The starting design is a 93-residue helical minibinder that rests its second and third helices against a DUF6396 domain-containing protein from Massilia.

Target sequence: MALAGAYLKAERCDAEEAMVMCAYKQGHGPAAYDLGVTARLFKNFAAALEYYQAGTRFGSKESAAALMFIFDTEEWSLRDKQDQVALREIGIMPDTERKSRYDQISDALDLNPDLKLIRLDQVLPLPPAELPTWKGIQDVIEPDPEGPPSY

Starting binder sequence: KKDERRIKLEKMLKELDDLFEKVYKLFPKGGGDPEFVKKFIEDIEDLKKNLRRKMKNDKKSDKSIERLLRTNIRILKKLERILEKAQDDEERQ

A model of the two together, with the target as the first chain:
């Protein structure tokens, strides 16, 4: 039984933040981004990453850009030490490749916000997972279950 | 065309400044942890210095600057709403 739409109508969203959470659970990219911004504001970096990753999956270019900056070496040099420690504790380090992949995804979503990023978690699993290789943006979108074209 | 993008970025930086001033004035009325407030003020001032430096160095970073501005304007708008709600609740006491 798919109750997600019923929750939106059934007053589970009886406050502004509850309404944003209900929209997030229904796959609304801007809602995911908003939750990520709130989590970032209160220094809940683990939640911010999860919300931004979901927002990117839902087509939010702003969520992808936020993730790009989390891994940006230059941004890291401007963070204070307590924030750096908190990020390292959840496995986040400067990472030029993750930054580059999120940058490419953000640009792709800017051009086509309807992209379905069904393989996002396979090519950009959040730390502490290791970053797999990829051939480019097509690996995020294409649903080839056997991977890249074989022989 | 660069002039138009730079005008847009300066406008967004002005919006950030204006929002920061609003939030700054709301902190004493909205309560909140003084250490959180102090840290947040320092972070925004550091961000503004970083953004002005990036714009001055004439790098091809205008897209990154716009994305940073947009993100932080959204953060300030969210905080403004939180502080205004806290102030309204206090006044109803």
């Amino acid at each position: 039984m798919a109750l997600a739409g019923a929750y939106l109508k059934a007053e589970r969203c009886d406050a502004e933040e509850a309404m944003v959470m209900c929209a997030y659970k229904q796959g609304h990219g801007p809602a995911a981004y908003d939750l990520g911004v709130t989590a970032r504001l209160f220094k809940n970096f683990a939640a911010a990453l999860e919300y931004y990753q979901a927002g990117t999956r839902f087509g939010s270019k702003e969520s992808a850009a936020a993730l790009m900056f989390i891994f940006d070496t230059e941004e890291w040099s401007l963070r204070d030490k307590q924030d750096q420690v908190a990020l390292r504790e959840i496995g986040i380090m400067p990472d030029t490749e993750r930054k580059s992949r999120y940058d490419q995804i953000s640009d792709a979503l800017d051009l086509n916000p309807d992209l379905k990023l069904i393989r996002l978690d396979q090519v950009l699993p959040l730390p502490p997972a290791e970053l797999p290789t990829w051939k480019g943006i097509q690996d995020v979108i294409e649903p080839d279950p056997e991977g890249p074209p074989s022989y | 065309k660069k002039d138009e993008r730079r005008i847009k970025l300066e406008k967004m930086l002005k919006e950030l400044d204006d929002l920061f001033e609003k939030v700054y004035k709301l902190f004493p009325k909205g309560g909140g942890d003084p250490e959180f407030v102090k840290k947040f003020i320092e972070d925004i001032e550091d961000l503004k210095k970083n953004l002005r430096r990036k714009m001055k160095n004439d790098k091809k970073s205008d897209k990154s600057i716009e994305r940073l501005l947009r993100t932080n304007i959204r953060i300030l708008k969210k905080l403004e709403r939180i502080l205004e709600k806290a102030q309204d609740d206090e006044e109803r006491q």

Helix 3 makes most of the contacts. Its leucines and isoleucines cover the target's V37, L41, F42 and F69, while its lysines and arginines pair with the target's E16, D34, D103 and D107. Helix 2 runs alongside, touching the target's L41, K43, E74, L78 and D80.

All structures here are computed, so every effect on binding is a prediction and none is a measurement. Each round applies one or two swaps to the incumbent, the best design so far.

## Round 1: S64E

The binder's S64, early in helix 3, sits against the target's F69. Glutamate here is computed to be strongly unfavorable, and the model cannot place the variant reliably. A longer, charged side chain probably fits poorly beside an aromatic ring and near the target's acidic D72.

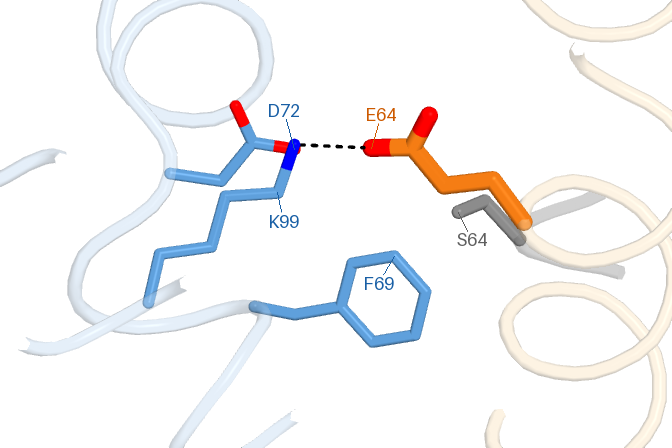
S64E near the target's F69, D72 and K99, with the old side chain in gray, the new one in orange and target residues in blue. These views use one predicted model apiece and draw its polar contacts as dashes; some don't hold up in repeat predictions, and the text doesn't count them.

## Round 2: K78Y

The binder's K78, on helix 3, forms a salt bridge with the target's D34 and both hydrogen-bonds to and leans on T38. The tyrosine variant ranks far worse, with no dependable docking. The site seems to suit lysine's particular combination of a slender chain and a compact positive tip, and tyrosine has neither.

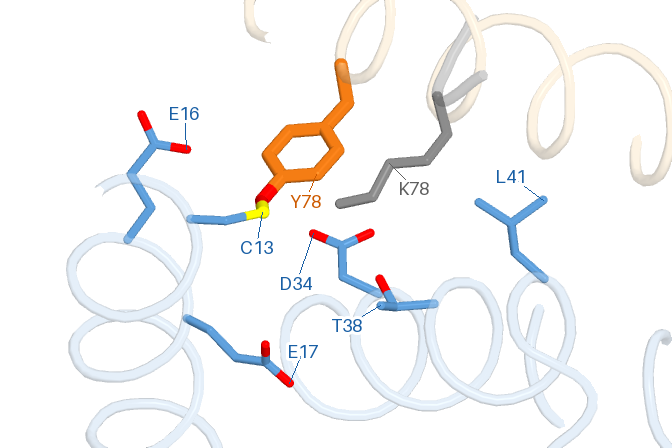
K78Y with the target's E16, E17, D34, T38 and L41.

## Round 3: D43E/R53H

On helix 2, D43 pairs with the target's K43 but also lies near its negatively charged D80 and D83. The binder's R53 only grazes the target's L78. Together the swaps come out ahead in the prediction, and both enter the incumbent.

The binder shifts position. Its E43 keeps the salt bridge and is clear of the target's D80, though still near D83, while H53 makes no lasting contact. Reduced repulsion may explain the gain, but neither swap is tested alone.

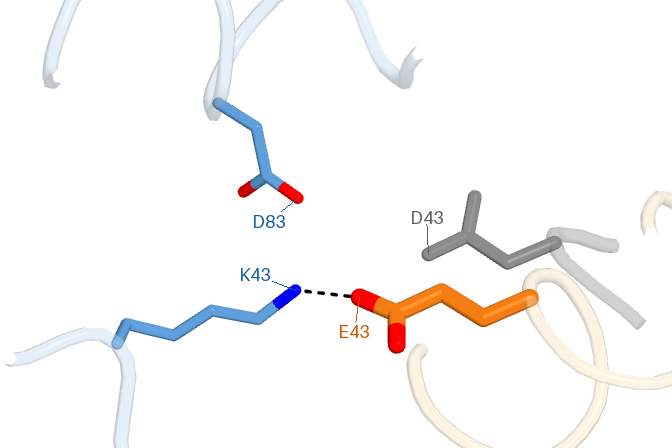
D43E beside the target's K43 and D83.

## Round 4: L68I

L68, on helix 3, lies against the target's F69. With isoleucine, the design is far less likely to bind, by the model, and has no trustworthy pose. The two side chains are equal in size, so shape is the likely cause: isoleucine branches next to the backbone and may not meet the ring as leucine does.

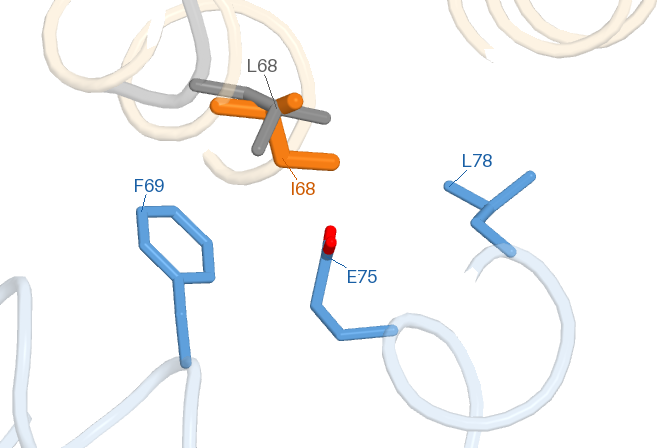
L68I with the target's F69, E75 and L78.

## Round 5: R92W

R92, at the tail of helix 3, has no regular contact with the target. Tryptophan leaves the ranking about where it was, and the incumbent stays. W92 finds no partner either. Elsewhere the binder's F36 gains the target's L3, and its K54 loses a salt bridge to the target's E74. The tail appears to lie outside the working interface.

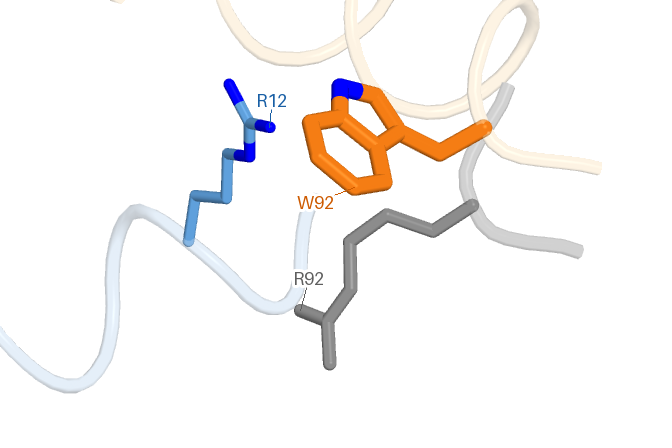
R92W and the target's R12, with the old binder overlaid on the new pose.

## Round 6: R67K

R67, on helix 3, lies across the target's A65, M68 and F69, bridges to D103 and D107, and hydrogen-bonds to S106. Lysine is computed to be favorable and is carried forward.

K67 keeps the packing and both salt bridges, giving up only the hydrogen bond. As the pose adjusts, the binder's L68 picks up the target's E75, and its K63 loses the target's D103. The smaller charged tip may let the helix settle more comfortably, though the contacts offer no clear explanation.

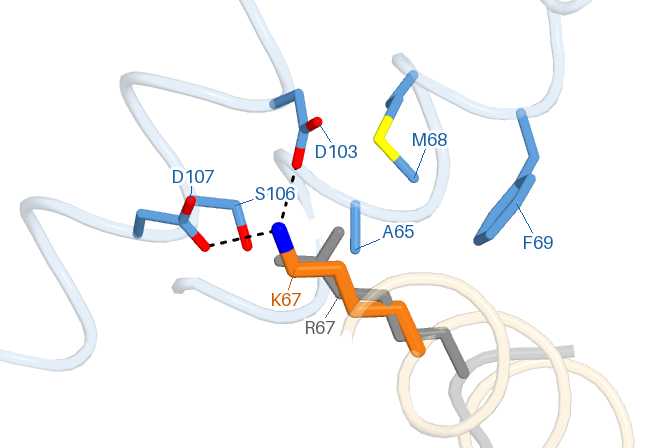
R67K among the target's A65, M68, F69, D103, S106 and D107.

## Round 7: K67I/L79R

The binder's K67 links the target's F69 patch to D103 and D107, and its L79, further along helix 3, rests on the target's L41. This variant falls far behind in the prediction, and its placement is uncertain. Either swap could be responsible: one removes a charge from an acidic site, and the other puts a charge against a nonpolar one.

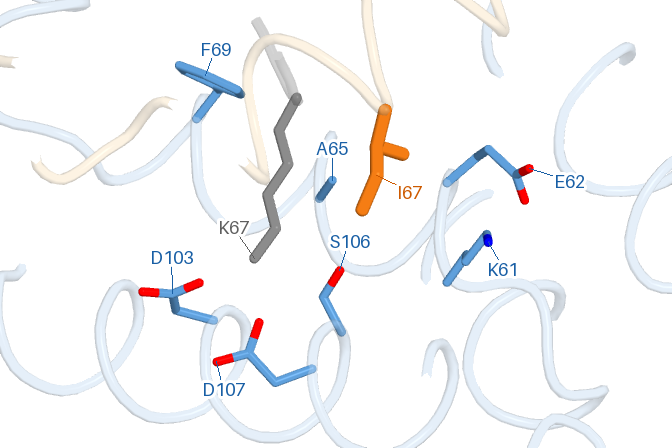
K67I with the target's A65, F69, D103 and D107.

## Round 8: L79F/R81V

Both positions are on helix 3, where L79 touches the target's L41 and R81 pairs with its E16. The combination ranks much worse and yields no reliable complex. Phenylalanine may be too bulky for the space, while valine cannot form the salt bridge and is a poorer helix former. Their effects cannot be separated.

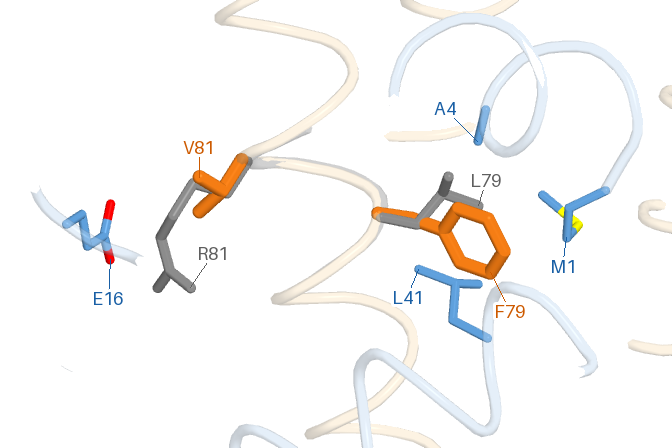
L79F/R81V near the target's E16 and L41, with the variant overlaid on the earlier design's pose.

## Round 9: F40L

F40, on helix 2, touches the target's L41 in the starting design but has no consistent contact in the incumbent's current model. Leucine is computed to be roughly neutral and is not kept. The pose moves, yet L40 also stays off the target, which suggests that the aromatic ring is dispensable here.

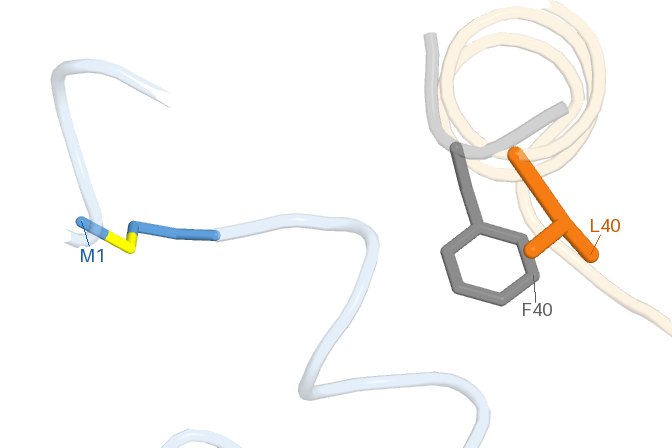
F40L with the target's M1.

## Round 10: I82N/A86I

Late in helix 3, I82 packs against the target's F42, and A86 brushes its Y7. With both swaps, the model finds binding much less likely. N82 hardly reaches the target's F42, and I86 makes no stable contact. Losing nonpolar cover over that ring is the more obvious explanation, although I86 may contribute.

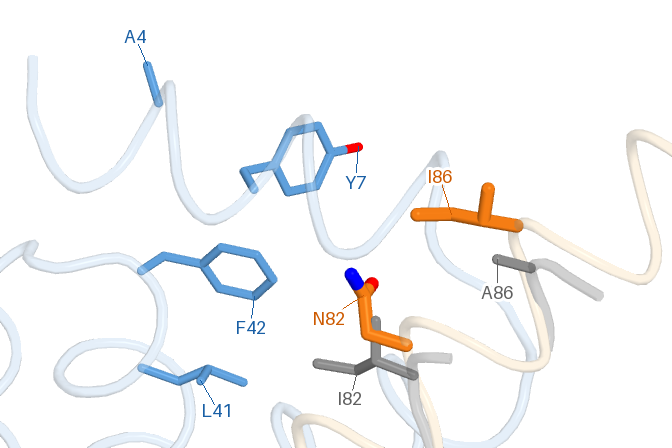
I82N/A86I facing the target's A4, Y7, L41 and F42.

## Round 11: D46F

D46 sits midway along helix 2 without a steady partner on the target. The phenylalanine variant ranks better and becomes the incumbent.

F46 packs against the target's E75, L78 and R79, and the pose shifts. The binder's N50 and H53 now reach the target's E75 and E74, respectively, while its E42 comes near the like-charged D80. The binder's K54 loses its bridge to the target's E74, its L68 leaves E75, and its R74 leaves V37. The ring probably outweighs these losses by covering a leucine and the carbon chains of two charged residues, while removing an acid from an already acidic neighborhood.

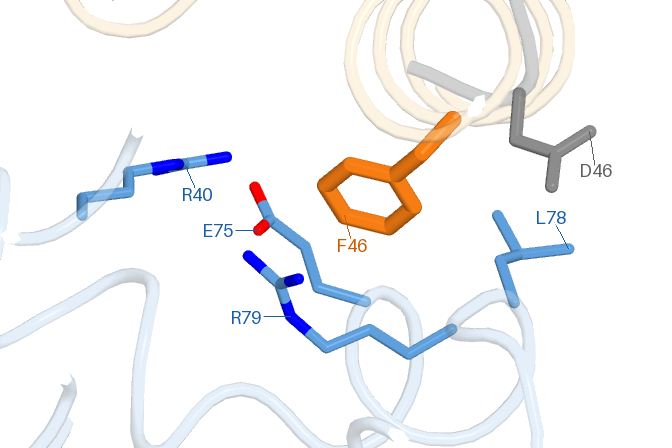
D46F with the target's R40, E75, L78 and R79, the old binder overlaid on the new pose.

## Round 12: I82L

The binder's I82 covers the target's F42. Leucine comes out level in the prediction, so isoleucine stays. L82 makes the same contact, while the binder's E43 gains the target's L41 and its K85 loses a bridge to D14. Unlike position 68, this site seems to accept either branching pattern.

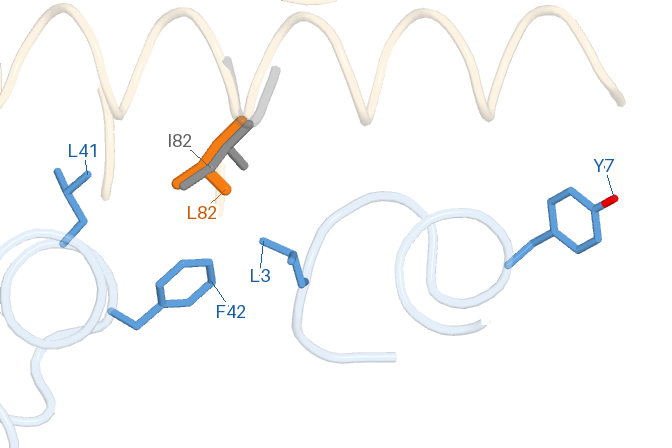
I82L beside the target's L3, Y7, L41 and F42.

## Round 13: R74Y/I75V

In the middle of helix 3, R74 lies on the target's Y33 and pairs with D34, while I75 touches the target's R40 and L41. The two swaps make little difference to the ranking and are not adopted.

Y74 packs against the target's Y33, D34 and V37 and hydrogen-bonds to D34, and V75 touches V37 and L41. The binder's K78 adds packing on the target's D34 but loses a bridge to E17. The new packing and hydrogen bond plausibly compensate for the lost salt bridges.

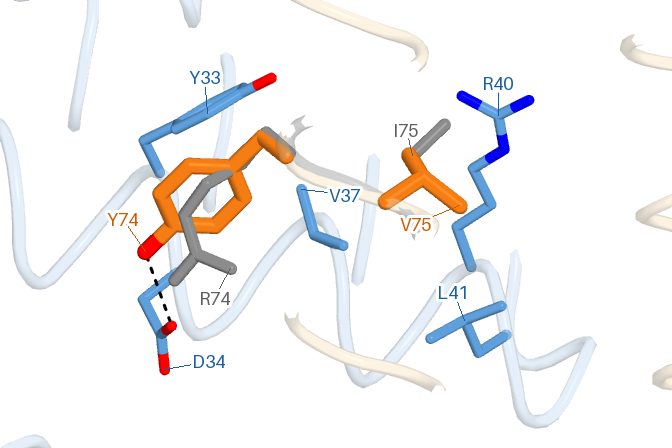
R74Y/I75V against the target's Y33, D34, V37, R40 and L41.

## Round 14: K39N/S64T

K39, on helix 2, rests against the target's K43, and the binder's S64 by now has no persistent contact. By the model, the variant is about as likely to bind as the incumbent, which remains in place.

N39 keeps the contact, and T64 just skims the target's F69. Helix 3 gains contacts with the target's V37 and E17, while helix 2 loses some with E74 and E75. Threonine may pass where glutamate did not because it is small and uncharged.

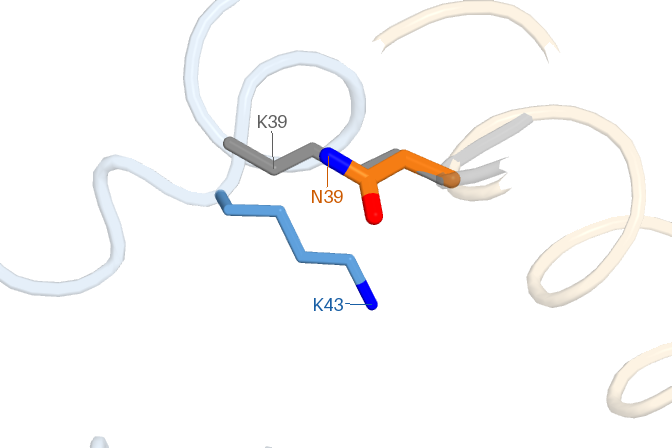
K39N next to the target's K43.

## Round 15: L83Y/E90D

Toward the end of helix 3, L83 lightly touches the target's L3, and E90 lies against its A2. The pair is computed to be highly unfavorable.

Y83 has no steady contact, and D90 only brushes the target's R12. The binder shifts, bringing its F46 and N50 onto the target's F69 and its E43 onto L41. Its N50 loses packing on the target's E75, and its K54 loses a bridge to D72. The bulky tyrosine may disturb the binder's seating, but such peripheral contacts do not account for so large a drop.

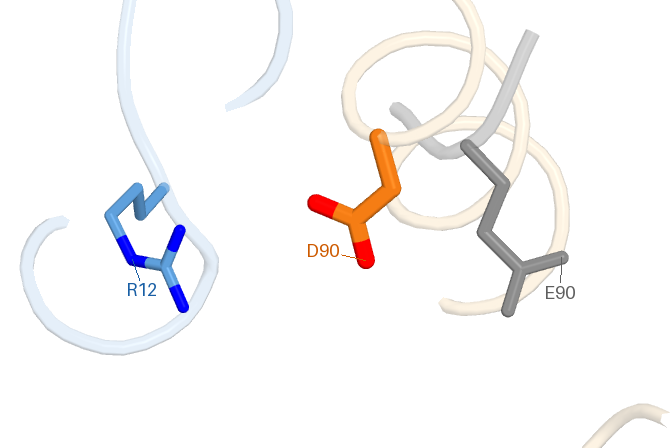
E90D and the target's R12, with the old binder overlaid on the new pose.

## Round 16: F46L/K78R

The binder's F46 covers the target's E75, L78 and R79. Its K78 now bridges to the target's E17 and D34, hydrogen-bonds to T38, and packs along V37, T38 and L41. The double swap comes out far behind in the prediction, with no convincing pose.

Leucine offers less surface than phenylalanine, and arginine's broad tip may not fit where lysine does. Round 2 makes position 78 a suspect, but K78R is not tested by itself.

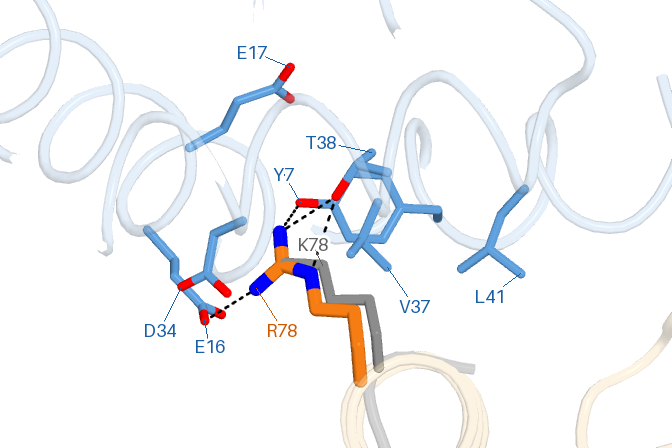
K78R among the target's E16, E17, D34, V37, T38 and L41.

## Round 17: A86E/E90V

Near the binder's C-terminus, A86 grazes the target's A2 and E90 packs against it. The ranking is essentially unchanged, and neither swap is kept. E86 brushes the target's A4, and V90 has no regular partner, so the contact with A2 seems to count for little.

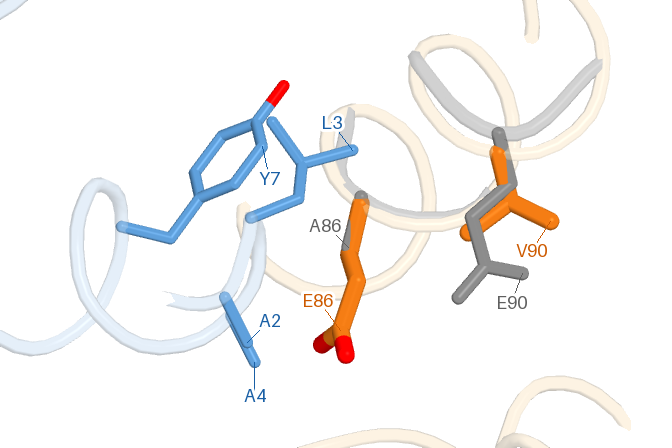
A86E/E90V near the target's A2, L3, A4 and Y7.

## Round 18: F36W/E90F

F36, early in helix 2, meets the target's F42, while the binder's E90 touches the target's A2. The prediction is a near tie, and the incumbent stands. W36 keeps the aromatic contact, F90 stays off the target, and the binder's K78 loses its bridge to the target's E17. There appears to be room for a larger ring at position 36, with no evident benefit.

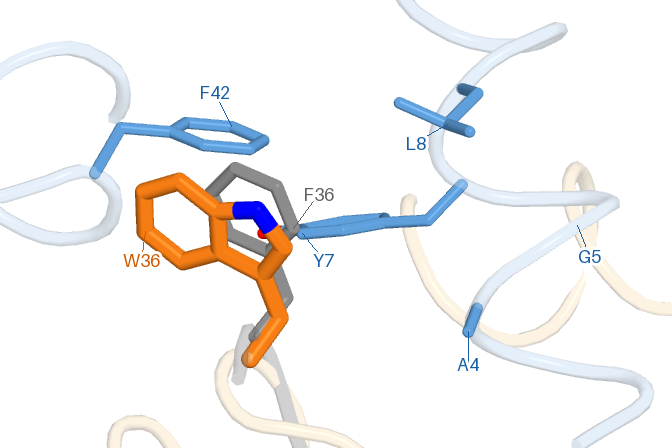
F36W with the target's A4, Y7, L8 and F42.

## The resulting design

The best design is the incumbent from round 11, carrying D43E/D46F/R53H/R67K. It ranks far better than the start, and its interface is predicted with confidence.

Final binder sequence: KKDERRIKLEKMLKELDDLFEKVYKLFPKGGGDPEFVKKFIEEIEFLKKNLRHKMKNDKKSDKSIEKLLRTNIRILKKLERILEKAQDDEERQ

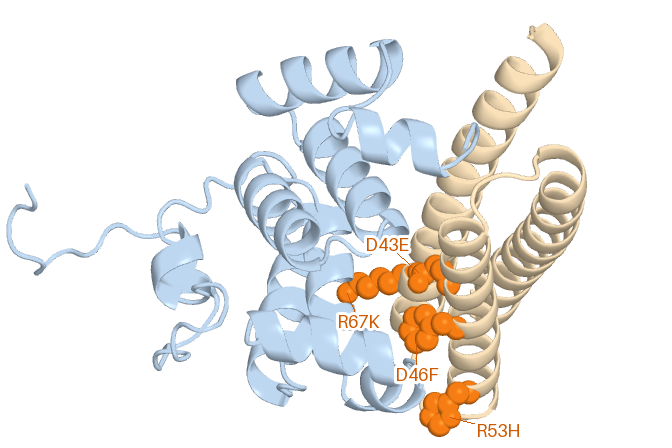
The whole final complex, with the target in pale blue, the binder in pale orange and side chains that differ from the start as orange spheres.

## What this target wants

The predictions favor a helix 3 that combines nonpolar packing with well-placed positive charges. Binder position 67 does best with lysine, reaching past the target's F69 to D103 and D107. Position 78 also favors lysine, lying along the target's V37, T38 and L41 and pairing with E17 and D34. Leucine is preferred at 68 against the target's F69, and either isoleucine or leucine serves at 82 against F42. The binder's L79, on the target's L41, and its R81, paired with E16, are worth keeping, though the evidence comes only from double swaps.

On helix 2, the model favors phenylalanine at 46 over the target's E75, L78 and R79. Glutamate at 43, which pairs with the target's R40 in the final model, and histidine at 53, against the target's E74 and L78, are supported only as a pair. Binder positions 36, 39, 40, 74, 75, 86, 90 and 92 each accept at least one substitution without predicted gain, often alongside a second swap.

The predictions argue against glutamate at binder position 64, where small neutral residues are tolerated, and against isoleucine at 68 and tyrosine at 78. With less certainty, they also discourage an uncharged residue at 67, arginine at 78, charge or extra bulk at 79, a polar residue at 82 and tyrosine at 83.